The target was a GOLD domain-containing protein from Flavobacteriaceae.

Target sequence: MKKLFFFVFILYSFWSCSLGDDTDSFNYEFVPIENVTIADTLVLDAVHTVVYSYYRPTSCHGFHDLYYSAEDNERTVAVINAVYDNSDCEPLEENSDNLIERTFNFKPLNTGTYVFKFWQGLDENDEDQYLVFEIPVED

Starting binder sequence: EKKILKYFEKYSPEEAIEIIKDYLKENGEVIKMYYILKANDDYRLQVQDNGEITTIVGGVLVDFENADEFAEFLKDDEDLQEFLDEELEDFLN

In silico complex, binder last:
């Protein structure tokens, strides 16, 4: 199936977070990942730290969660920010002061090769871009 | 004994996960095909429509291909059991 769903997914994530209740003052957005550090090989049953970064788009953006999808040997990862409703939002420059670095710890339970796909936004054709890593898990 | 373990004794693993998934559709966070129970950055249960299950326990992410693998893992992980007993208290009572 086409990755058209991921492009439309940003709009659906916004809708899902609303749930029809008037208690929330924010919306969710996917934010492109800038860089990723992951080991070339993982060890079965061991904990591995994956480092990722993204530029904070505005002063109203804050980290909400990491999107993580598992399907076969593929793992799709994306950053979700909460964007608070505020009249004073300032766009931020893409410089070291606005580069957010985070980690997640991953423990593989199966050997084989994983394909990690870290979402980097849309290309010139409005299709999803990924940083792709083919990482073997060895015993 | 943890209530989550008693719950998983009443149903096959697949049935147990399907019922939890239906509960999370109305009571958890929903992102497209994912149904999420989250306490904080270090504790999460995620169920996908494709049958994949992902947990974060003590800040460590582990994913499972199916309910059987999850159920076996759950038996031996007291931290996961405690997380689920606390966060699914209303569901388990």
């Amino acid at each position: 199936m086409k990755k058209l769903f991921f492009f439309v997914f940003i709009l659906y994530s916004f809708w899902s977070c609303s749930l029809g209740d008037d208690t929330d003052s924010f919306n969710y957005e996917f934010v492109p990942i800038e860089n990723v550090t992951i080991a070339d090989t993982l060890v079965l049953d061991a904990v591995h730290t994956v480092v990722y970064s993204y530029y904070r788009p505005t002063s109203c953006h804050g980290f909400h969660d990491l999107y993580y999808s598992a399907e076969d040997n593929e793992r799709t990862v994306a950053v979700i920010n909460a964007v608070y409703d505020n009249s004073d939002c300032e766009p931020l420059e893409e410089n070291s002061d606005n580069l957010i670095e985070r980690t997640f710890n991953f423990k593989p339970l199966n050997t084989g090769t994983y394909v990690f796909k870290f979402w980097q936004g849309l290309d010139e054709n409005d299709e999803d871009q990924y940083l792709v890593f083919e990482i073997p898990v060895e015993d | 004994e943890k209530k989550i373990l008693k719950y998983f004794e009443k149903y096959s693993p697949e049935e147990a996960i399907e019922i939890i998934k239906d509960y999370l559709k109305e009571n958890g966070e929903v992102i497209k095909m994912y149904y999420i129970l989250k306490a904080n950055d270090d504790y999460r249960l995620q169920v996908q429509d494709n049958g994949e299950i992902t947990t974060i326990v003590g800040g460590v992410l582990v994913d499972f291909e199916n309910a059987d693998e999850f159920a076996e893992f759950l038996k031996d992980d007291e931290d996961l059991q405690e997380f689920l007993d606390e966060e699914l208290e209303d569901f388990l009572n």

Binding was never measured, and every structure and effect described here came from a computational prediction.

Step 1 made Glu29Asp+Asp63Glu in the starting binder, the initial parent sequence, and predicted affinity decreased sharply. Binder Glu29, on strand 1, had formed a hydrogen bond with target His64, close to the like charge of target Asp65. Binder Asp63, on strand 5, had a hydrogen bond to target Tyr68 and a salt bridge to Arg75. Both changes kept the charge and altered only the reach, suggesting that length mattered at one position or both. The variant could not be placed reliably on the target, and neither change was kept.

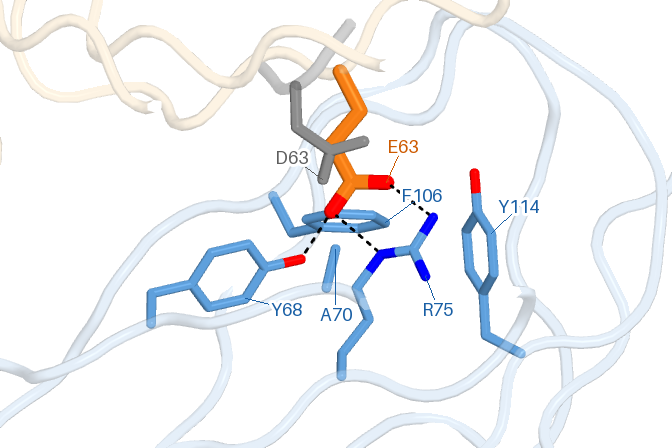
Asp63Glu beside target Tyr68, Arg75 and Phe106, with the old side chain in gray, the new one in orange and target residues in blue. The close-ups each come from a single predicted structure, whose polar contacts are dashed; only those that persist from model to model count as bonds in the text.

Step 2, Leu61Ser, was strongly disfavored by the calculation. Binder Leu61 joined strand 5 to the target through backbone hydrogen bonds with Asn105 and Lys107, while its side chain lay against target Tyr68 and Phe106. Serine can make the same backbone bonds, yet no dependable binding mode emerged. A small polar group was probably a poor substitute for leucine between these aromatic residues.

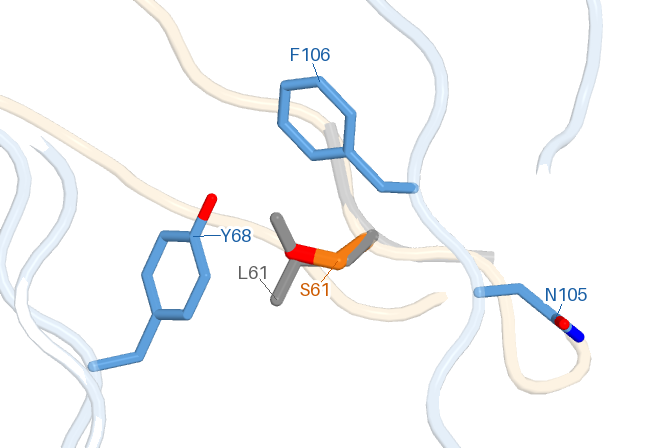
Leu61Ser with target Tyr68, Asn105 and Phe106.

In step 3, Gly59Asp caused a large decrease in predicted affinity. Binder Gly59 sat in the loop leading into strand 5, where its backbone made a hydrogen bond to target Asn105. Glycine permits backbone angles that other residues adopt with difficulty, so aspartate may have strained the turn or crowded the target. The modelled complex was too uncertain to distinguish these explanations.

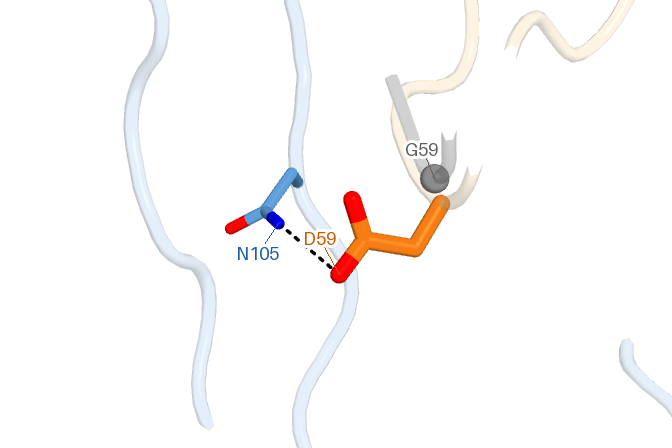
Gly59Asp next to target Asn105.

Step 4 introduced Phe73Ile, and predicted affinity fell steeply. From helix 3, binder Phe73 had rested against target Leu109. Isoleucine is also hydrophobic, but it is shorter and branches near the backbone, and the variant had no well-defined position on the target. The ring may have been needed to reach Leu109 or to support the binder's own fold.

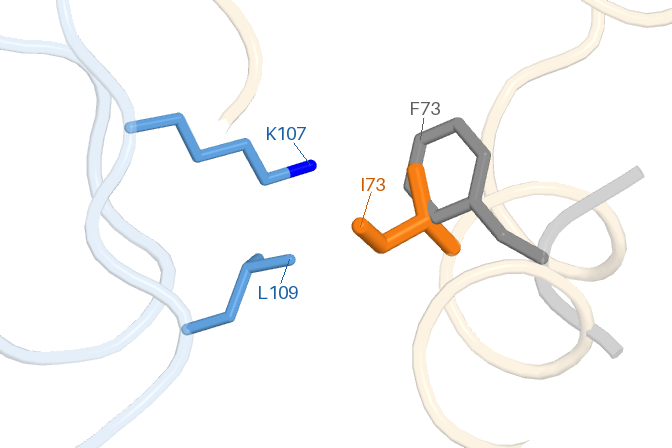
Phe73Ile near target Lys107 and Leu109.

Step 5 combined Leu61Asp+Asp63Ile, which the calculation heavily disfavored. On strand 5, a charge replaced the leucine that had touched target Tyr68 and Phe106, and a hydrocarbon replaced the carboxylate that had bonded to target Tyr68 and Arg75. No trustworthy complex resulted. Either mismatch could plausibly have done the damage, and their effects could not be separated.

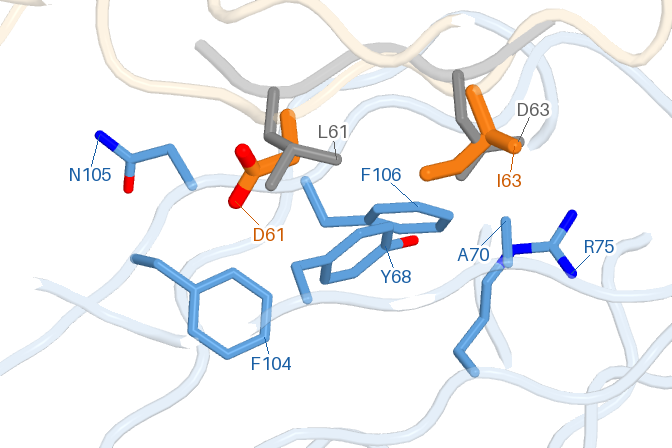
Overlay of Leu61Asp+Asp63Ile among target residues including Tyr68, Arg75 and Phe106.

With Phe73Asp in step 6, predicted affinity decreased greatly. The helix 3 ring that had met target Leu109 became a short, charged group, and the binder's placement was again unresolved. Taken with the isoleucine result, this suggested that the position needed size or aromatic shape as well as nonpolar character.

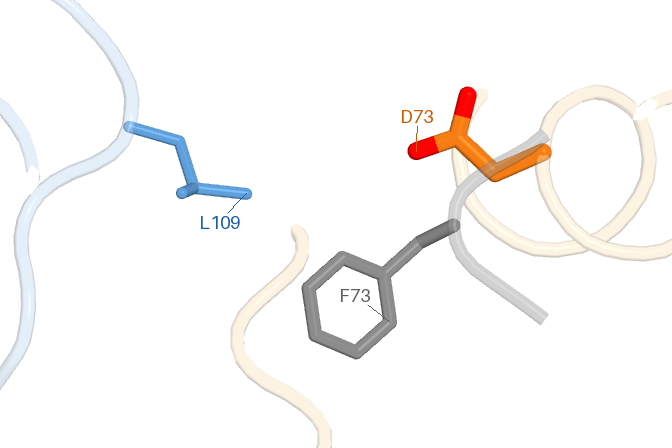
Overlay of Phe73Asp beside target Leu109.

Step 7, Val62Gly, lowered predicted affinity by a wide margin. Binder Val62 had leaned on target Lys107 and Leu109 from strand 5. Glycine offers no side chain for that contact and is a much weaker strand former than valine. Both losses may have contributed, although the prediction gave no reliable arrangement to inspect.

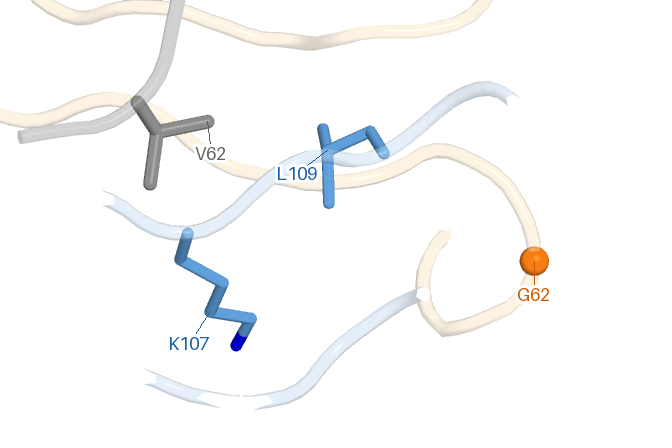
Overlay of Val62Gly with target Lys107 and Leu109.

In step 8, Glu69Asp left predicted affinity essentially unchanged. Binder Glu69, on helix 3, had only grazed target Asn110, and the shorter aspartate had no consistent partner on the target. Elsewhere, binder Lys32 gained contact with target Tyr67 without a net benefit. Position 69 appeared peripheral, and the starting binder remained the parent sequence.

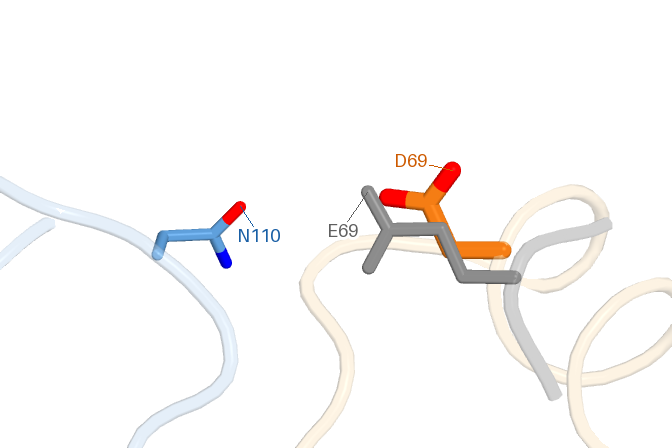
Glu69Asp and target Asn110.

Step 9 paired Lys38His+Asn50Tyr and was strongly disfavored by the calculation. Binder Lys38, on strand 2, had formed a salt bridge with target Asp65 and a hydrogen bond to the His64 backbone. Binder Asn50, in a loop, had bonded to the backbone of target Ala70. Neither replacement held a lasting contact, and the binder shifted. Its Gln48 switched from the backbone of target Ala70 to that of Tyr68, its Gly59 lost the bond to target Asn105, and its Tyr34 no longer lay against target Tyr67. New contacts along strand 5 evidently did not compensate, and the loss could not be assigned to either change alone.

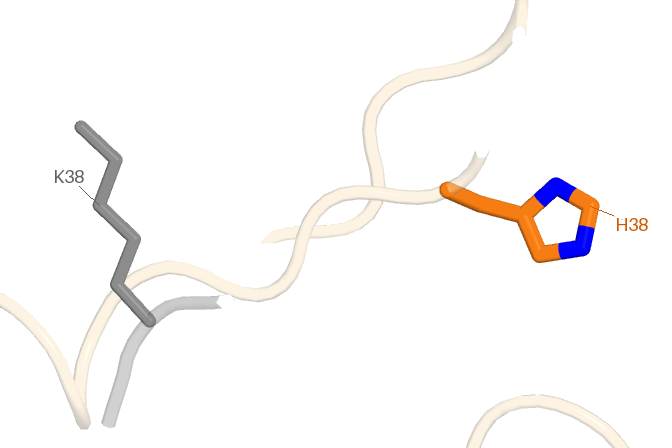
Overlay of the old and new binder side chains for Lys38His.

Step 10 made Asp41Glu+Glu52Tyr, and predicted affinity increased. At binder loop position 41, glutamate preserved the salt bridge to target Arg102. On strand 4, binder Glu52 had touched only target Ala70, whereas Tyr52 covered Ala70 and Glu71 and made a hydrogen bond to the Asp72 backbone. A broad, neutral side chain may suit this acidic stretch better than another carboxylate, but neither change was tested alone, so the gain belonged to the pair. Both were carried into the new parent sequence.

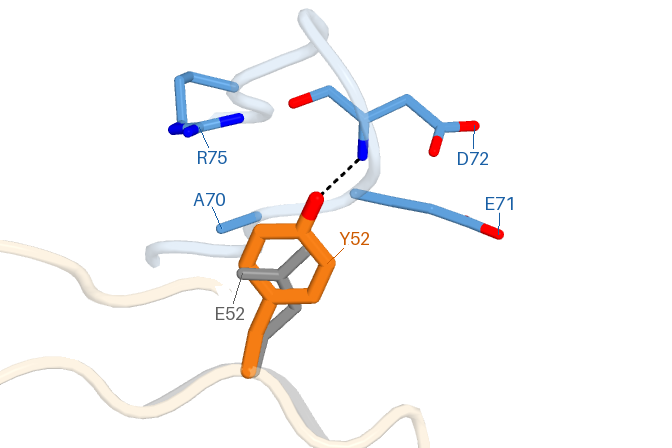
Glu52Tyr with target Ala70, Glu71, Asp72 and Arg75.

Thr54Ser, in step 11, was neither favored nor disfavored by the calculation. Both side chains touched target Tyr68 from strand 4, so threonine's extra methyl group seemed dispensable. A new hydrogen bond between binder Glu29 and target Tyr28 brought no overall advantage, and Thr54 was retained.

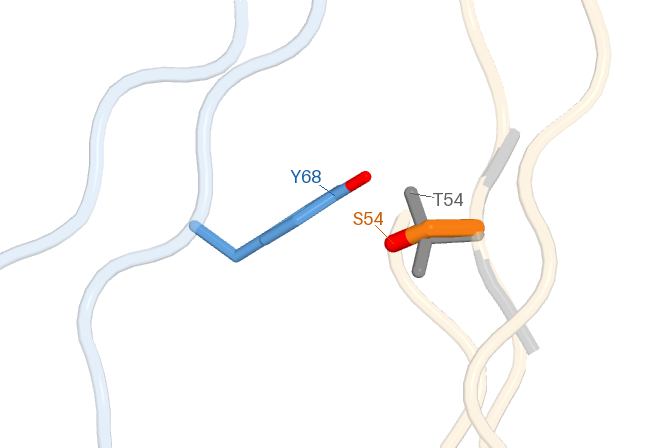
Thr54Ser beside target Tyr68.

Step 12 tried Val62Ile, and predicted affinity stayed about level. Isoleucine kept the strand 5 contacts with target Lys107 and Leu109, as might be expected of another branched, hydrophobic strand former. Binder Lys32 lost its contact with target Phe30 at no evident cost. The parent sequence kept Val62.

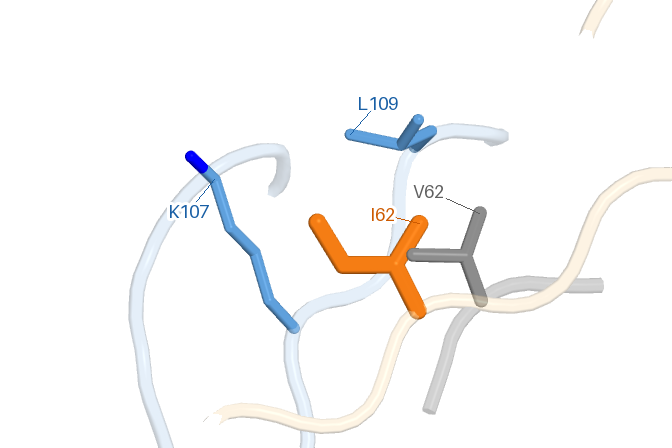
Val62Ile with target Lys107 and Leu109.

In step 13, Ile31Val made little difference to predicted affinity. On strand 1, binder Ile31 had contacted target Ile80, while the smaller valine met target Tyr67 instead. One nonpolar contact was apparently exchanged for another of similar worth, and the change was not adopted.

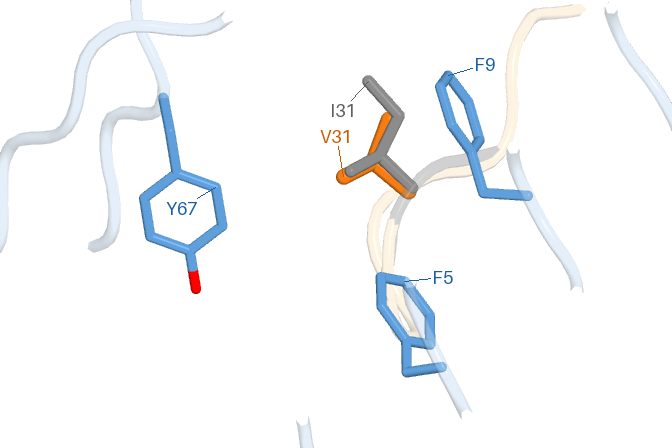
Overlay of Ile31Val with target Phe5, Phe9 and Tyr67.

Step 14, Gln48Tyr+Val62Trp, produced a large drop in predicted affinity. On strand 3, binder Gln48 had bonded to the backbone of target Ala70, whereas tyrosine bonded to the Tyr68 backbone and lay against Ser69. Binder Trp62 still reached target Lys107 and Leu109. However, binder Tyr34 lost its hydrogen bonds to target Tyr67 and Ser69, and binder Lys32 left target Phe30. The added bulk may have disturbed the fit, though which ring was responsible remained open.

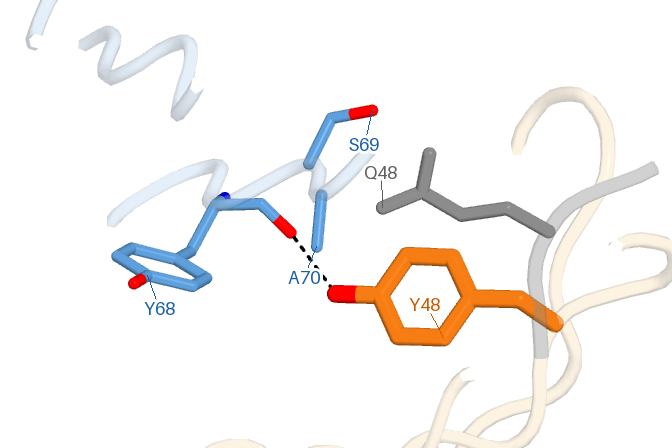
Gln48Tyr alongside target Tyr68, Ser69 and Ala70.

Step 15, Lys32Asp, was favored by the calculation. In the loop after strand 1, binder Lys32 had rested against target Phe30. Aspartate instead lay against target Tyr67 and formed a hydrogen bond with it. A short carboxylate is a good acceptor for a tyrosine hydroxyl, and this directed interaction was probably worth more than the contact made by a flexible lysine. Asp32 joined Glu41 and Tyr52 in the parent sequence.

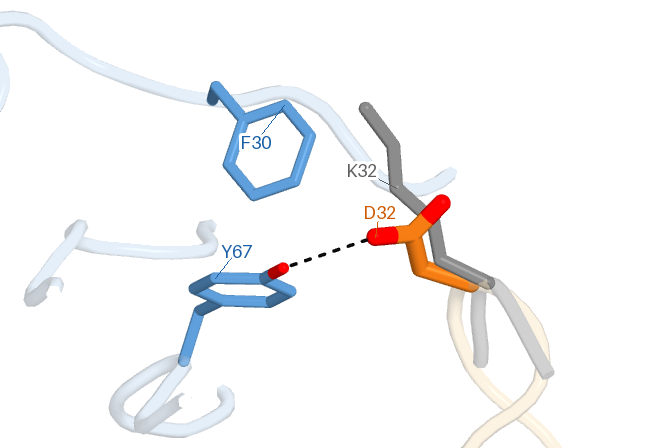
Lys32Asp with target Phe30 and Tyr67.

With Leu61Ala in step 16, predicted affinity decreased. Alanine preserved the strand 5 backbone bonds to target Asn105 and Lys107 but gave up the side-chain contacts with Tyr68 and Phe106, implying that those contacts mattered in their own right. The penalty was milder than for serine, perhaps because alanine is nonpolar, although the parent sequence also differed by then. Leu61 stayed.

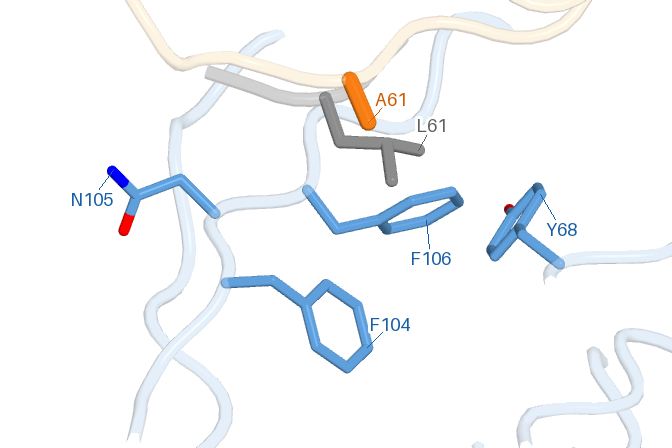
Leu61Ala among target Tyr68, Phe104, Asn105 and Phe106.

Step 17 introduced Asp63Trp+Glu65Pro, which the calculation strongly disfavored. Binder Trp63 lay against target Ala70, Arg75 and Phe106, but lacked the aspartate's salt bridge to Arg75 and hydrogen bond to Tyr68. In the following loop, binder Glu65 had only brushed target Asn110, and proline made no persistent contact. The binder moved, separating its Asp32 from target Tyr67 and breaking the bond from its Gln48 to target Ala70. Losing the carboxylate at position 63 was a plausible cause, but so was the backbone restriction imposed by proline.

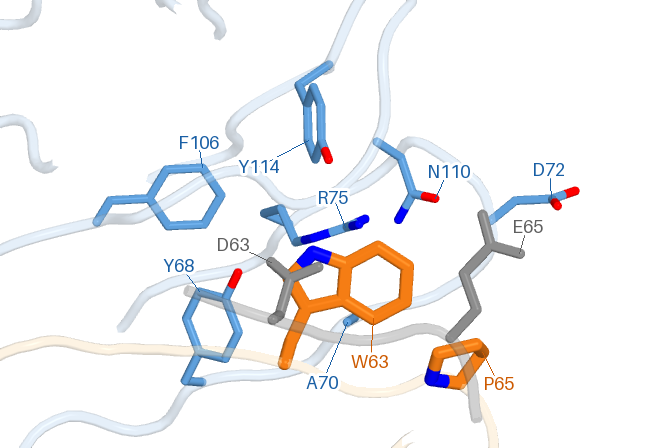
Asp63Trp+Glu65Pro with target residues including Tyr68, Ala70, Arg75, Phe106 and Asn110.

In step 18, Tyr34Leu increased predicted affinity. On strand 2, binder Tyr34 had touched target Tyr67 and Ser69 and formed hydrogen bonds with both. Leucine kept only a nonpolar contact with Tyr67, while binder Gln48 gained both a contact and a hydrogen bond with target Ser69. The smaller side chain may have made room for glutamine to take over part of the tyrosine's polar role. Leu34 was kept.

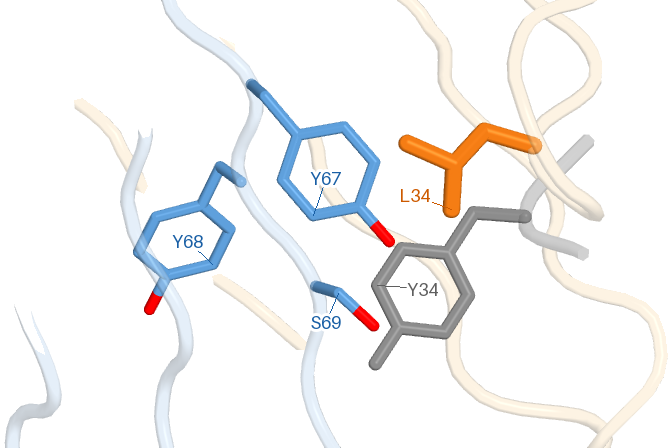
Tyr34Leu beside target Tyr67, Tyr68 and Ser69.

The best design in the series carried Lys32Asp+Tyr34Leu+Asp41Glu+Glu52Tyr. Its predicted affinity was far higher than that of the starting binder, and its interface was modelled with confidence.

Final binder sequence: EKKILKYFEKYSPEEAIEIIKDYLKENGEVIDMLYILKANEDYRLQVQDNGYITTIVGGVLVDFENADEFAEFLKDDEDLQEFLDEELEDFLN

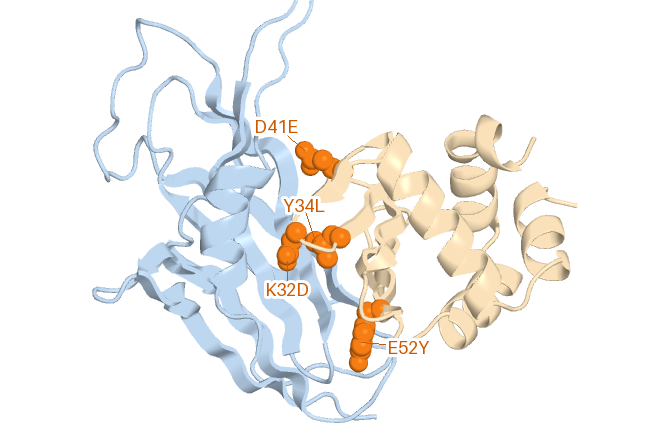
The whole final complex, with the target in pale blue, the binder in pale orange and side chains that differ from the start as orange spheres.

Overall, the predictions favored a binder whose strand 5 paired with the backbone of target Asn105 and Lys107. Single changes gave the clearest support to glycine at binder position 59, leucine at 61 against target Tyr68 and Phe106, and valine or isoleucine at 62 with phenylalanine at 73 against target Leu109. Binder Val60 and Phe64 extended this nonpolar surface but were not varied. Beside target Tyr67, the calculation preferred aspartate at binder position 32 and leucine at 34. It also favored, as a pair, glutamate at 41 facing target Arg102 and tyrosine at 52 along target Ala70 to Asp72.

The favored designs all kept binder Asp63 against target Tyr68 and Arg75, binder Glu29 at target His64, and binder Gln48 and Asn50 on the target Ala70 backbone, with binder Lys38 and Arg44 facing target Asp65. Evidence here was less direct, because Arg44 was never changed and the others were changed only in pairs. Conservative changes at binder positions 31, 54 and 69 were tolerated without gain. The predictions argued against shrinking the hydrophobic side chains at 61, 62 and 73, placing polar groups at 61 or 73, and putting aspartate at 59, and they suggested caution with bulky rings in place of the polar residues at 48, 50 and 63.